The target is the tail assembly chaperone E/41/14-like protein from Bradyrhizobium macuxiense.

Target sequence: MSEEVKTEVKSDIEFALRTPILAYGEEISVLKIRKPMGADLVAVGNPVKFSPFTSPPTVEHDYPKIVEMAARLANVPSSSLTKLDPEDLITLAWTITPFFVPAL

Starting nanobody, numbered sequentially along the chain: QVQLQESGGGLVQAGGSLRLSCAASGNTSGIDAMGWYRQAPGKERELVASILNNRALLYADSVKGRFTISRDNAKNTVYLQMNSLKPEDTAVYYCAAGLRGFGLTWFGDEEAYDYWGQGTQVTVSS

Folding the sequences together gives this model.
């Protein structure tokens, strides 16, 4: 019996870039970002520093790790993501942040 | 306060299409996430599609490729284009909207959504 294990609700994000970039020689304007797994965190480290007990609570992004993590999740070269318009990169960082902070 | 009003539901034969609309009214200047959930009789409400800041889109696997979410910020309206409808898509469809917050709640979670519409029935006959 082939009982396949599929997640009924899959949450791959389609993230639109305001300024296209080149990845593998092709111009792209959308990043397709999969959900991270434990292996991604082991390979890159946590790209988000969350300090819940400061007043106010703080979130700090480690942009080198953000780029490396987003490159893994979107399956694009990290060098391509260093070419993002700054606004796109900042928005991307905030978009993936919930994956890397504990639920409050 | 924000009020959400769905429209466009109805009865359609399998393979057909419907377009749902959800108009937001009231104090809408804080809304960053809007989405569609559905609930079939006897089942839990489930995510169908969501859009964050017109930049990030999320679809349930069961509707990917068939449904398209879009948002018109000028009209404070979110749409769900539903193509290739199947009987299992039969449900009450709810519009949901989430206010700008700390940005730490994943927009695929029901917890991200503060306001909900009354729902519109979609019935797909075989």
């Amino acid at each position: 019996m082939s009982e396949e294990v599929k997640t009924e609700v899959k949450s791959d994000i389609e993230f639109a870039l305001r300024t296209p970039i080149l990845a593998y020689g092709e111009e792209i304007s959308v990043l397709k970002i999969r959900k991270p797994m434990g292996a991604d965190l082991v390979a890159v480290g946590n790209p988000v520093k969350f300090s819940p007990f400061t007043s106010p609570p703080t979130v700090e992004h480690d942009y080198p790790k953000i780029v490396e993590m987003a490159a893994r999740l979107a399956n694009v070269p990290s060098s391509s993501l260093t070419k993002l318009d700054p606004e796109d990169l900042i928005t991307l960082a905030w978009t993936i942040t919930p994956f890397f902070v504990p639920a409050l | 306060q924000v009020q959400l009003q769905e429209s466009g539901g109805g009865l359609v034969q399998a393979g057909g299409s419907l377009r749902l609309s959800c108009a937001a009214s009231g104090n809408t200047s804080g809304i960053d996430a809007m989405g569609w959930y559905r609930q079939a009789p006897g089942k839990e409400r489930e995510l169908v599609a969501s859009i964050l800041n017109n930049r990030a889109l999320l679809y349930a696997d069961s509707v990917k490729g068939r449904f398209t979410i879009s948002r018109d910020n000028a009209k404070n309206t979110v749409y769900l284009q539903m193509n290739s409808l199947k009987p299992e898509d039969t449900a009450v469809y709810y519009c949901a909207a989430g206010l700008r917050g700390f940005g730490l709640t994943w927009f695929g979670d029901e917890e991200a959504y503060d306001y909900w519409g009354q729902g519109t029935q979609v019935t797909v006959s075989s």

All structures here are computed rather than measured, so every effect on binding is a prediction.

## Candidate 1: R55Q

R55Q probably leaves the binder holding the target about as tightly as before. In CDR2, R55 rests against target F15, R18 and T91, hydrogen-bonds to the A16 backbone and forms salt bridges with E87 and D88. Glutamine keeps the packing and backbone bonds, with a hydrogen bond to D88 replacing the salt bridges. Removing a positive charge beside target R18 may offset that loss. The starting sequence remains the working design.

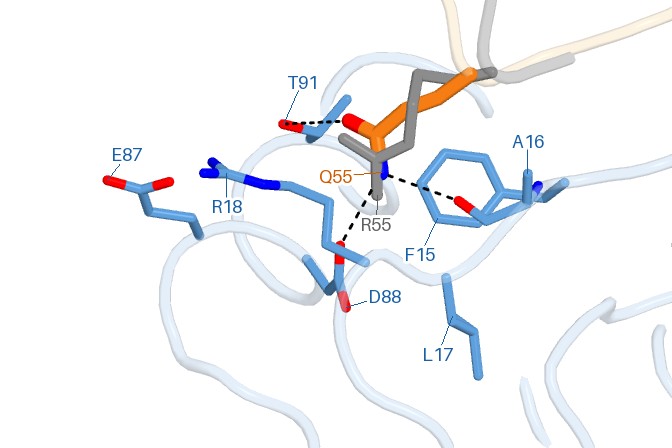
R55Q, with the old side chain gray, the new one orange, and target residues including F15, R18, E87 and D88 blue. In every panel, a dashed line is a polar contact in that particular model; the description keeps to bonds found in a majority of the models.

## Candidate 2: A56L and G103D

The interaction made by the A56L and G103D variant loses much of its predicted strength against the working design. A56 in CDR2 only brushes target I13, E14, F15 and T95, while G103 in CDR3 grazes target P98. The variant cannot be placed reliably on the target. Crowding by leucine or the added charge of aspartate could be responsible.

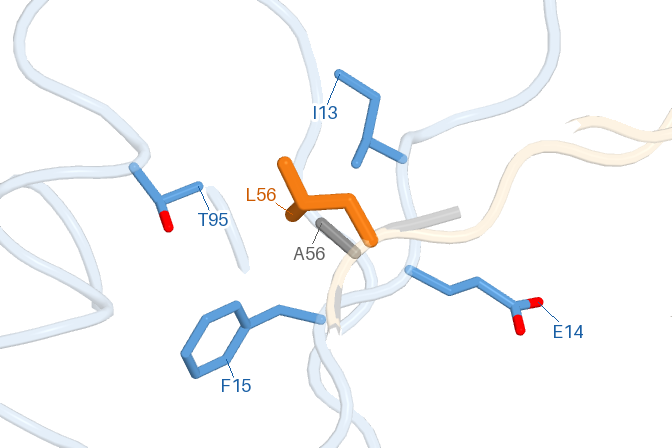
A56L beside target I13, E14, F15 and T95.

## Candidate 3: R55T

R55T on the binder: predicted binding is down relative to the working design. Threonine retains contact with target F15 and T91 and the backbone pairing with A16, but no longer reaches R18, E87 or D88. Elsewhere, binder D61 gains hydrogen bonds to target S11, and binder F107 leaves target I13. Since glutamine is tolerated, reach seems to matter more here than charge.

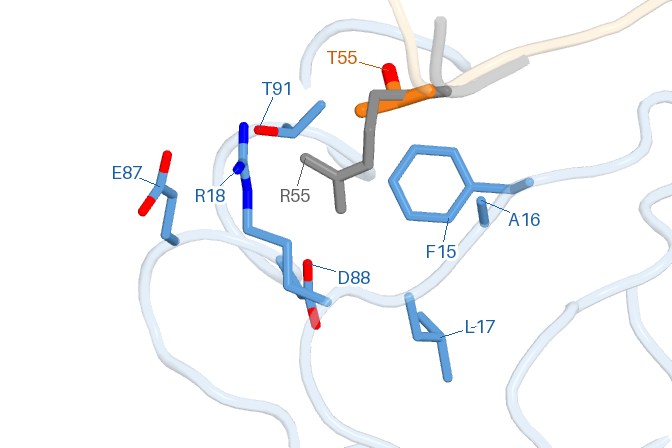
R55T with target F15, A16, R18, E87, D88 and T91.

## Candidate 4: L57R

The model says L57R strengthens the interface with the target. Leucine and arginine at this CDR2 position make the same backbone-to-backbone hydrogen bond with target E14, so the contacts do not explain the gain. Longer-range attraction between arginine and the acidic E14 is one possibility. The swap enters the working design.

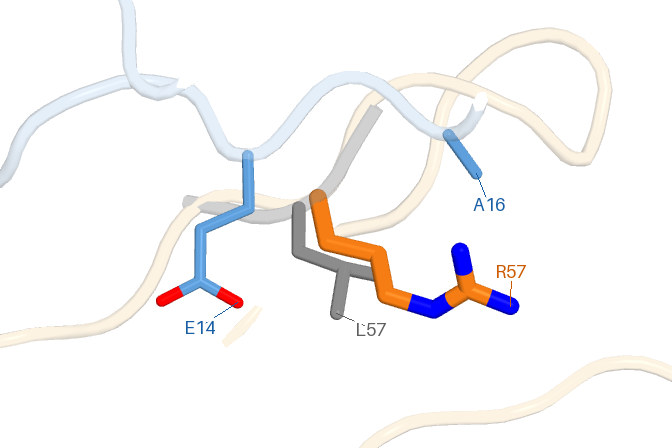
L57R near target E14 and A16.

## Candidate 5: R55L and F107Y

Together, R55L and F107Y are expected to leave the binder attached far less tightly. No dependable arrangement of the complex emerges. Leucine cannot replace the salt bridges from binder R55 to target E87 and D88, and tyrosine adds a hydroxyl where F107, in CDR3, meets the nonpolar target I13. Either swap could account for the loss.

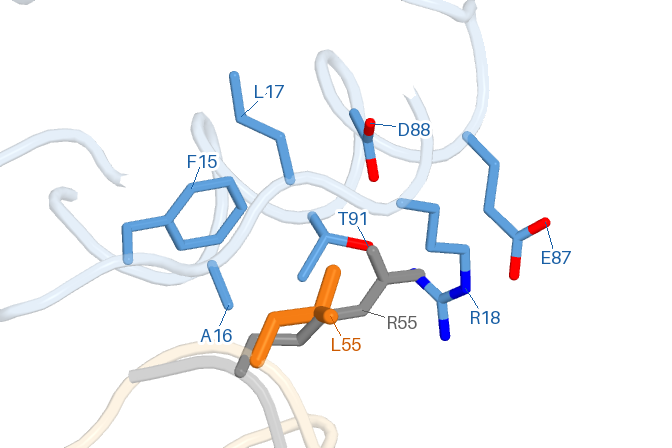
R55L among target F15, R18, E87, D88 and T91.

## Candidate 6: N53T

The modelled interaction of the N53T variant loses strength against the working design. N53 in CDR2 lightly touches target T91 and T95, whereas threonine makes no consistent contact. The salt bridge from binder R55 to target E87 also disappears, suggesting that the branched side chain disturbs the neighbouring part of the loop.

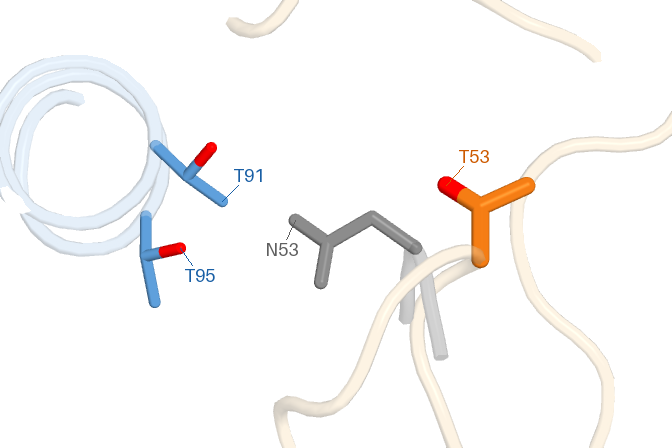
N53T next to target T91 and T95.

## Candidate 7: R55Q and F107P

R55Q and F107P on the binder: computed binding is up relative to the working design. Q55 gives up the salt bridges and the like-charge encounter with target R18, and instead hydrogen-bonds to R18, D88 and T91. P107 keeps the contact with target I13 and adds F99.

The binder also shifts. Its L58 gains target D12 and its F102 gains target F50 and V101, while its Y59 and L104 lose packing against target E14 and F50, respectively. The neutral result for R55Q in the starting sequence hints at a role for proline, but neither swap is tested alone in this background. Both join L57R in the working design.

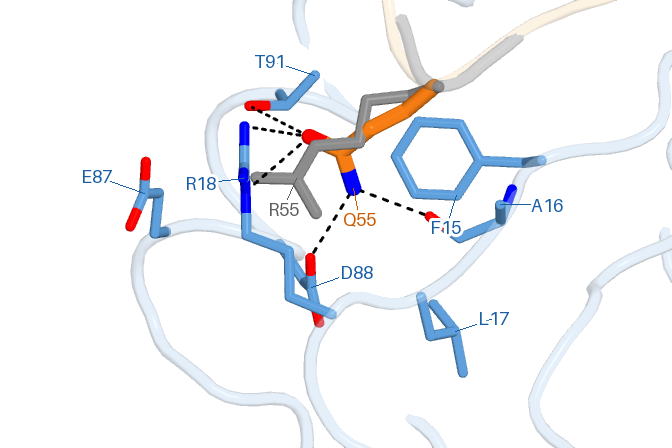
R55Q with target F15, A16, R18, D88 and T91.

## Candidate 8: N53M

According to the model, N53M greatly weakens the interface. In the working design, binder N53 now hydrogen-bonds to target T95, and methionine finds no lasting contact in its place. Binder N54 picks up target T91 and T95, but binder Q55 loses its hold on target F15 and A16. Asparagine may therefore help position this stretch of CDR2.

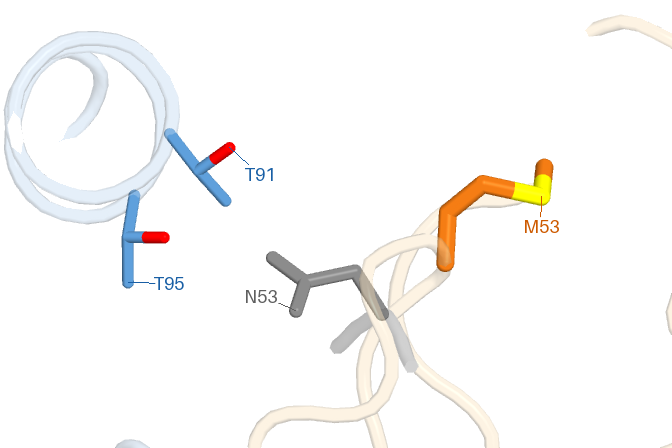
N53M near target T91 and T95.

## Candidate 9: N53Y and Y59H

N53Y with Y59H is predicted to leave the binder gripping the target much less tightly. Y53 trades the hydrogen bond to target T95 for packing against T91 and W94. Further along CDR2, H59 loses the backbone hydrogen bond that Y59 makes with target S11. The new aromatic packing apparently cannot cover these losses, although the share due to each swap is unknown.

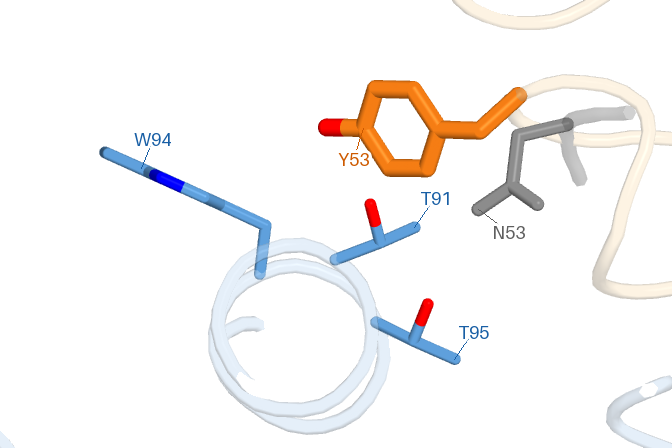
N53Y beside target T91, W94 and T95.

## Candidate 10: L58Y

The interaction made by the L58Y variant falls far below the working design in predicted strength. L58 in CDR2 lies against target S11, D12 and I13, whereas tyrosine only skims the latter two. The binder moves, losing the hydrogen bonds from its N53 and Y59 and the contact between its F102 and target F50. The ring seems too bulky for this site.

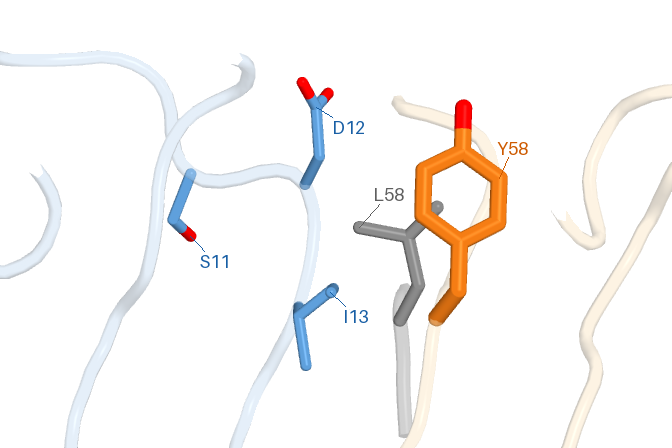
L58Y alongside target S11, D12 and I13.

## Candidate 11: A56M

A56M on the binder: predicted binding is sharply down from the working design. Alanine makes only glancing contact with target I13, E14, F15 and T95, yet methionine yields no credible bound arrangement. This single swap suggests that there is little spare room at position 56, consistent with the candidate containing A56L.

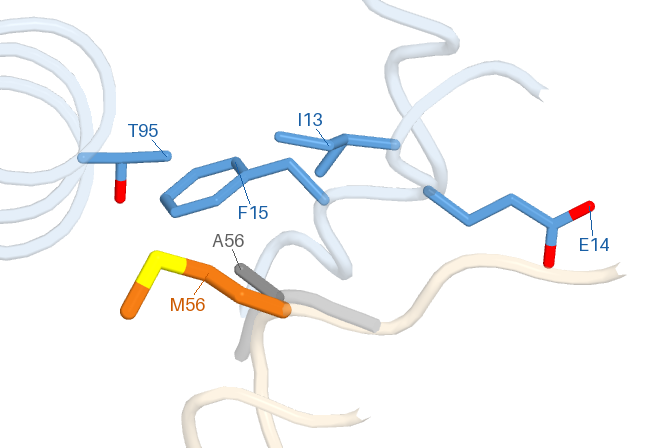
A56M with target I13, E14, F15 and T95.

## Candidate 12: A56R and F102M

The model has A56R and F102M severely weakening the interface. The variant's position on the target is uncertain. Arginine brings bulk and charge to the apparently confined position 56, and methionine removes the CDR3 ring that sits against target F50, V59 and V101. Given the A56M result, arginine might suffice to explain the drop, leaving the effect of F102M unresolved.

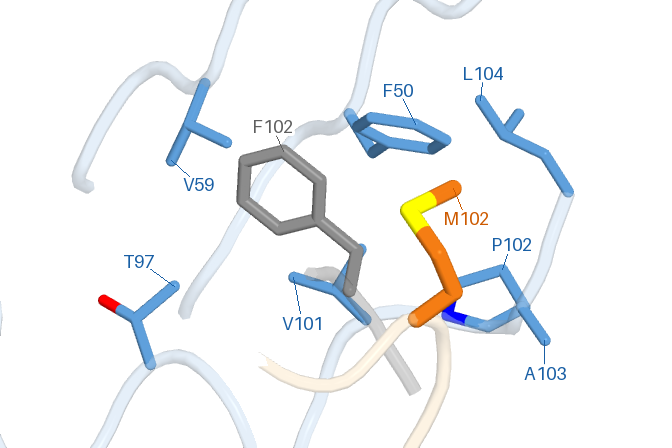
F102M, overlaid on the working design's pose, with target residues including F50, V59 and V101.

## Candidate 13: L52E

L52E is expected to leave the binder holding the target far more loosely. L52 in CDR2 has only marginal contact with target I13 and T95, and the glutamate variant has no reliable placement. A plausible cause is the cost of partly burying a charge near the nonpolar target I13.

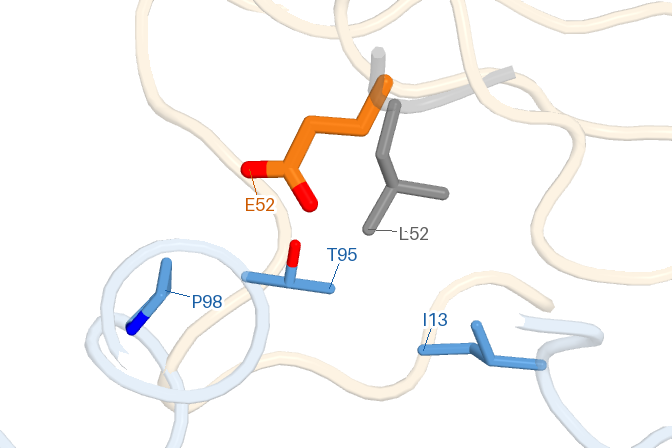
L52E, overlaid on the working design's pose, with target I13, T95 and P98.

## Candidate 14: L58S

The computed interaction of the L58S variant loses strength against the working design. Serine hydrogen-bonds to the backbone of target D12 but gives up leucine's packing along S11, D12 and I13. Binder Y59 also loses its bond to target S11. Taken with L58Y, this suggests a preference for a medium-sized nonpolar side chain.

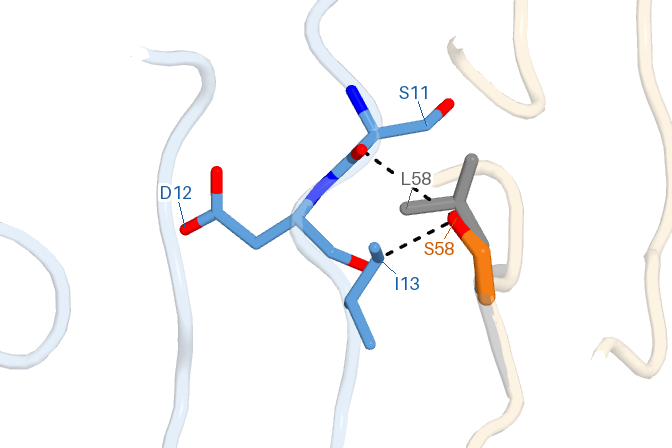
L58S beside target S11, D12 and I13.

## Candidate 15: P107L

P107L on the binder: modelled binding is down compared with the working design. Leucine keeps target I13 but loses F99. Binder L104 also loses its packing against target F100 and its backbone pairing with target V101. Proline's restricted backbone may hold CDR3 in a shape that supports these contacts.

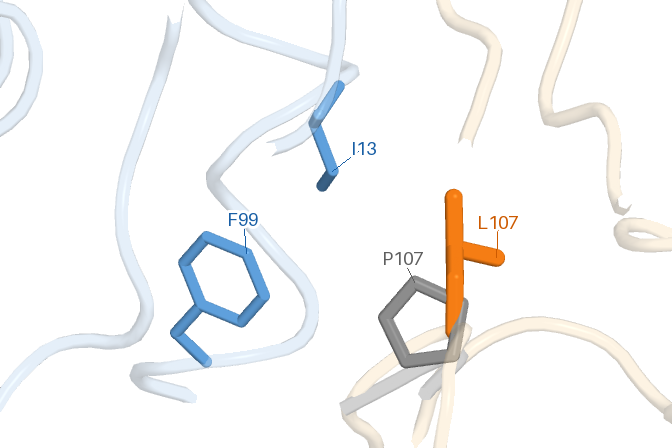
P107L near target I13 and F99.

## Candidate 16: L58S and Y59I

The model indicates that L58S with Y59I greatly weakens the interface. No trustworthy complex results from changing both residues, which in the working design engage the target segment from S11 to I13. L58S alone costs less, so Y59I appears to add to the damage. Because binder Y59 bonds through its backbone, the effect may be indirect.

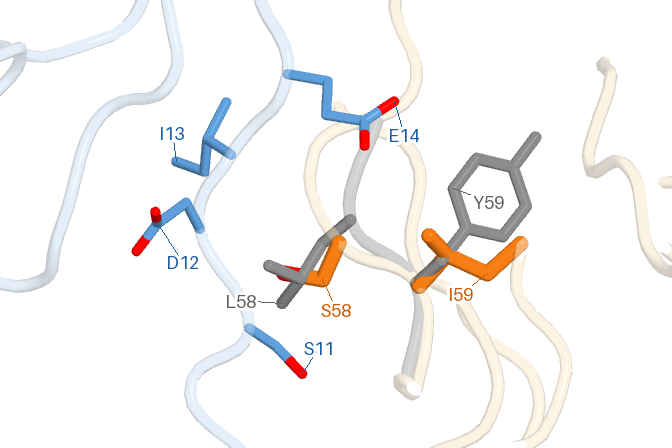
L58S and Y59I, overlaid on the working design's pose, with target S11, D12, I13 and E14.

## Final design

The best design is candidate 7, which carries R55Q, L57R and F107P. Its predicted binding is far better than that of the starting nanobody, with moderate confidence in the modelled interface.

Final sequence: QVQLQESGGGLVQAGGSLRLSCAASGNTSGIDAMGWYRQAPGKERELVASILNNQARLYADSVKGRFTISRDNAKNTVYLQMNSLKPEDTAVYYCAAGLRGFGLTWPGDEEAYDYWGQGTQVTVSS

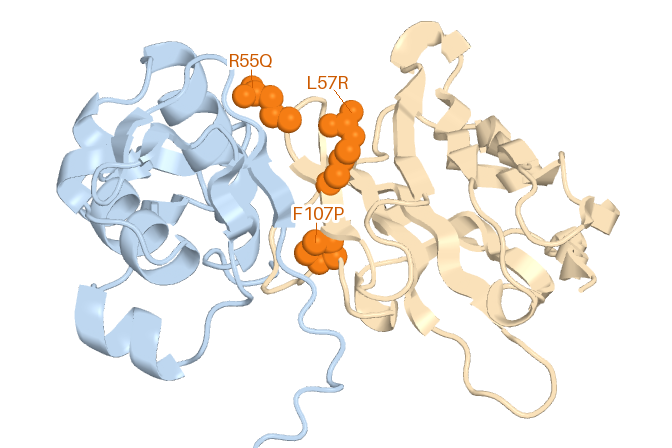
The whole final complex, with the target pale blue, the binder pale orange and the side chains changed by R55Q, L57R and F107P as orange spheres.

## What the target wants from a binder

The predictions favor a CDR2 whose backbone bonds to target A16, E14 and S11 through binder positions 55, 57 and 59. The preferred side chains are asparagine at 53 for target T95, a long polar residue such as glutamine at 55 for target R18, D88 and T91, arginine over leucine at 57, leucine at 58 and tyrosine at 59.

In CDR3, they favor proline at 107, against target I13 and F99. Binder F102, L104 and W106 together cover a nonpolar surface that includes target F50, F99, F100 and V101, and binder D109 forms a salt bridge with target K35. None of these four binder residues is swapped alone, so their value is inferred from contacts.

The predictions argue against bulk at binder position 56, a negative charge at 52, replacing asparagine at 53, a short side chain at 55, and either tyrosine or serine at 58. Light contact with this target does not necessarily mean there is room for a larger residue.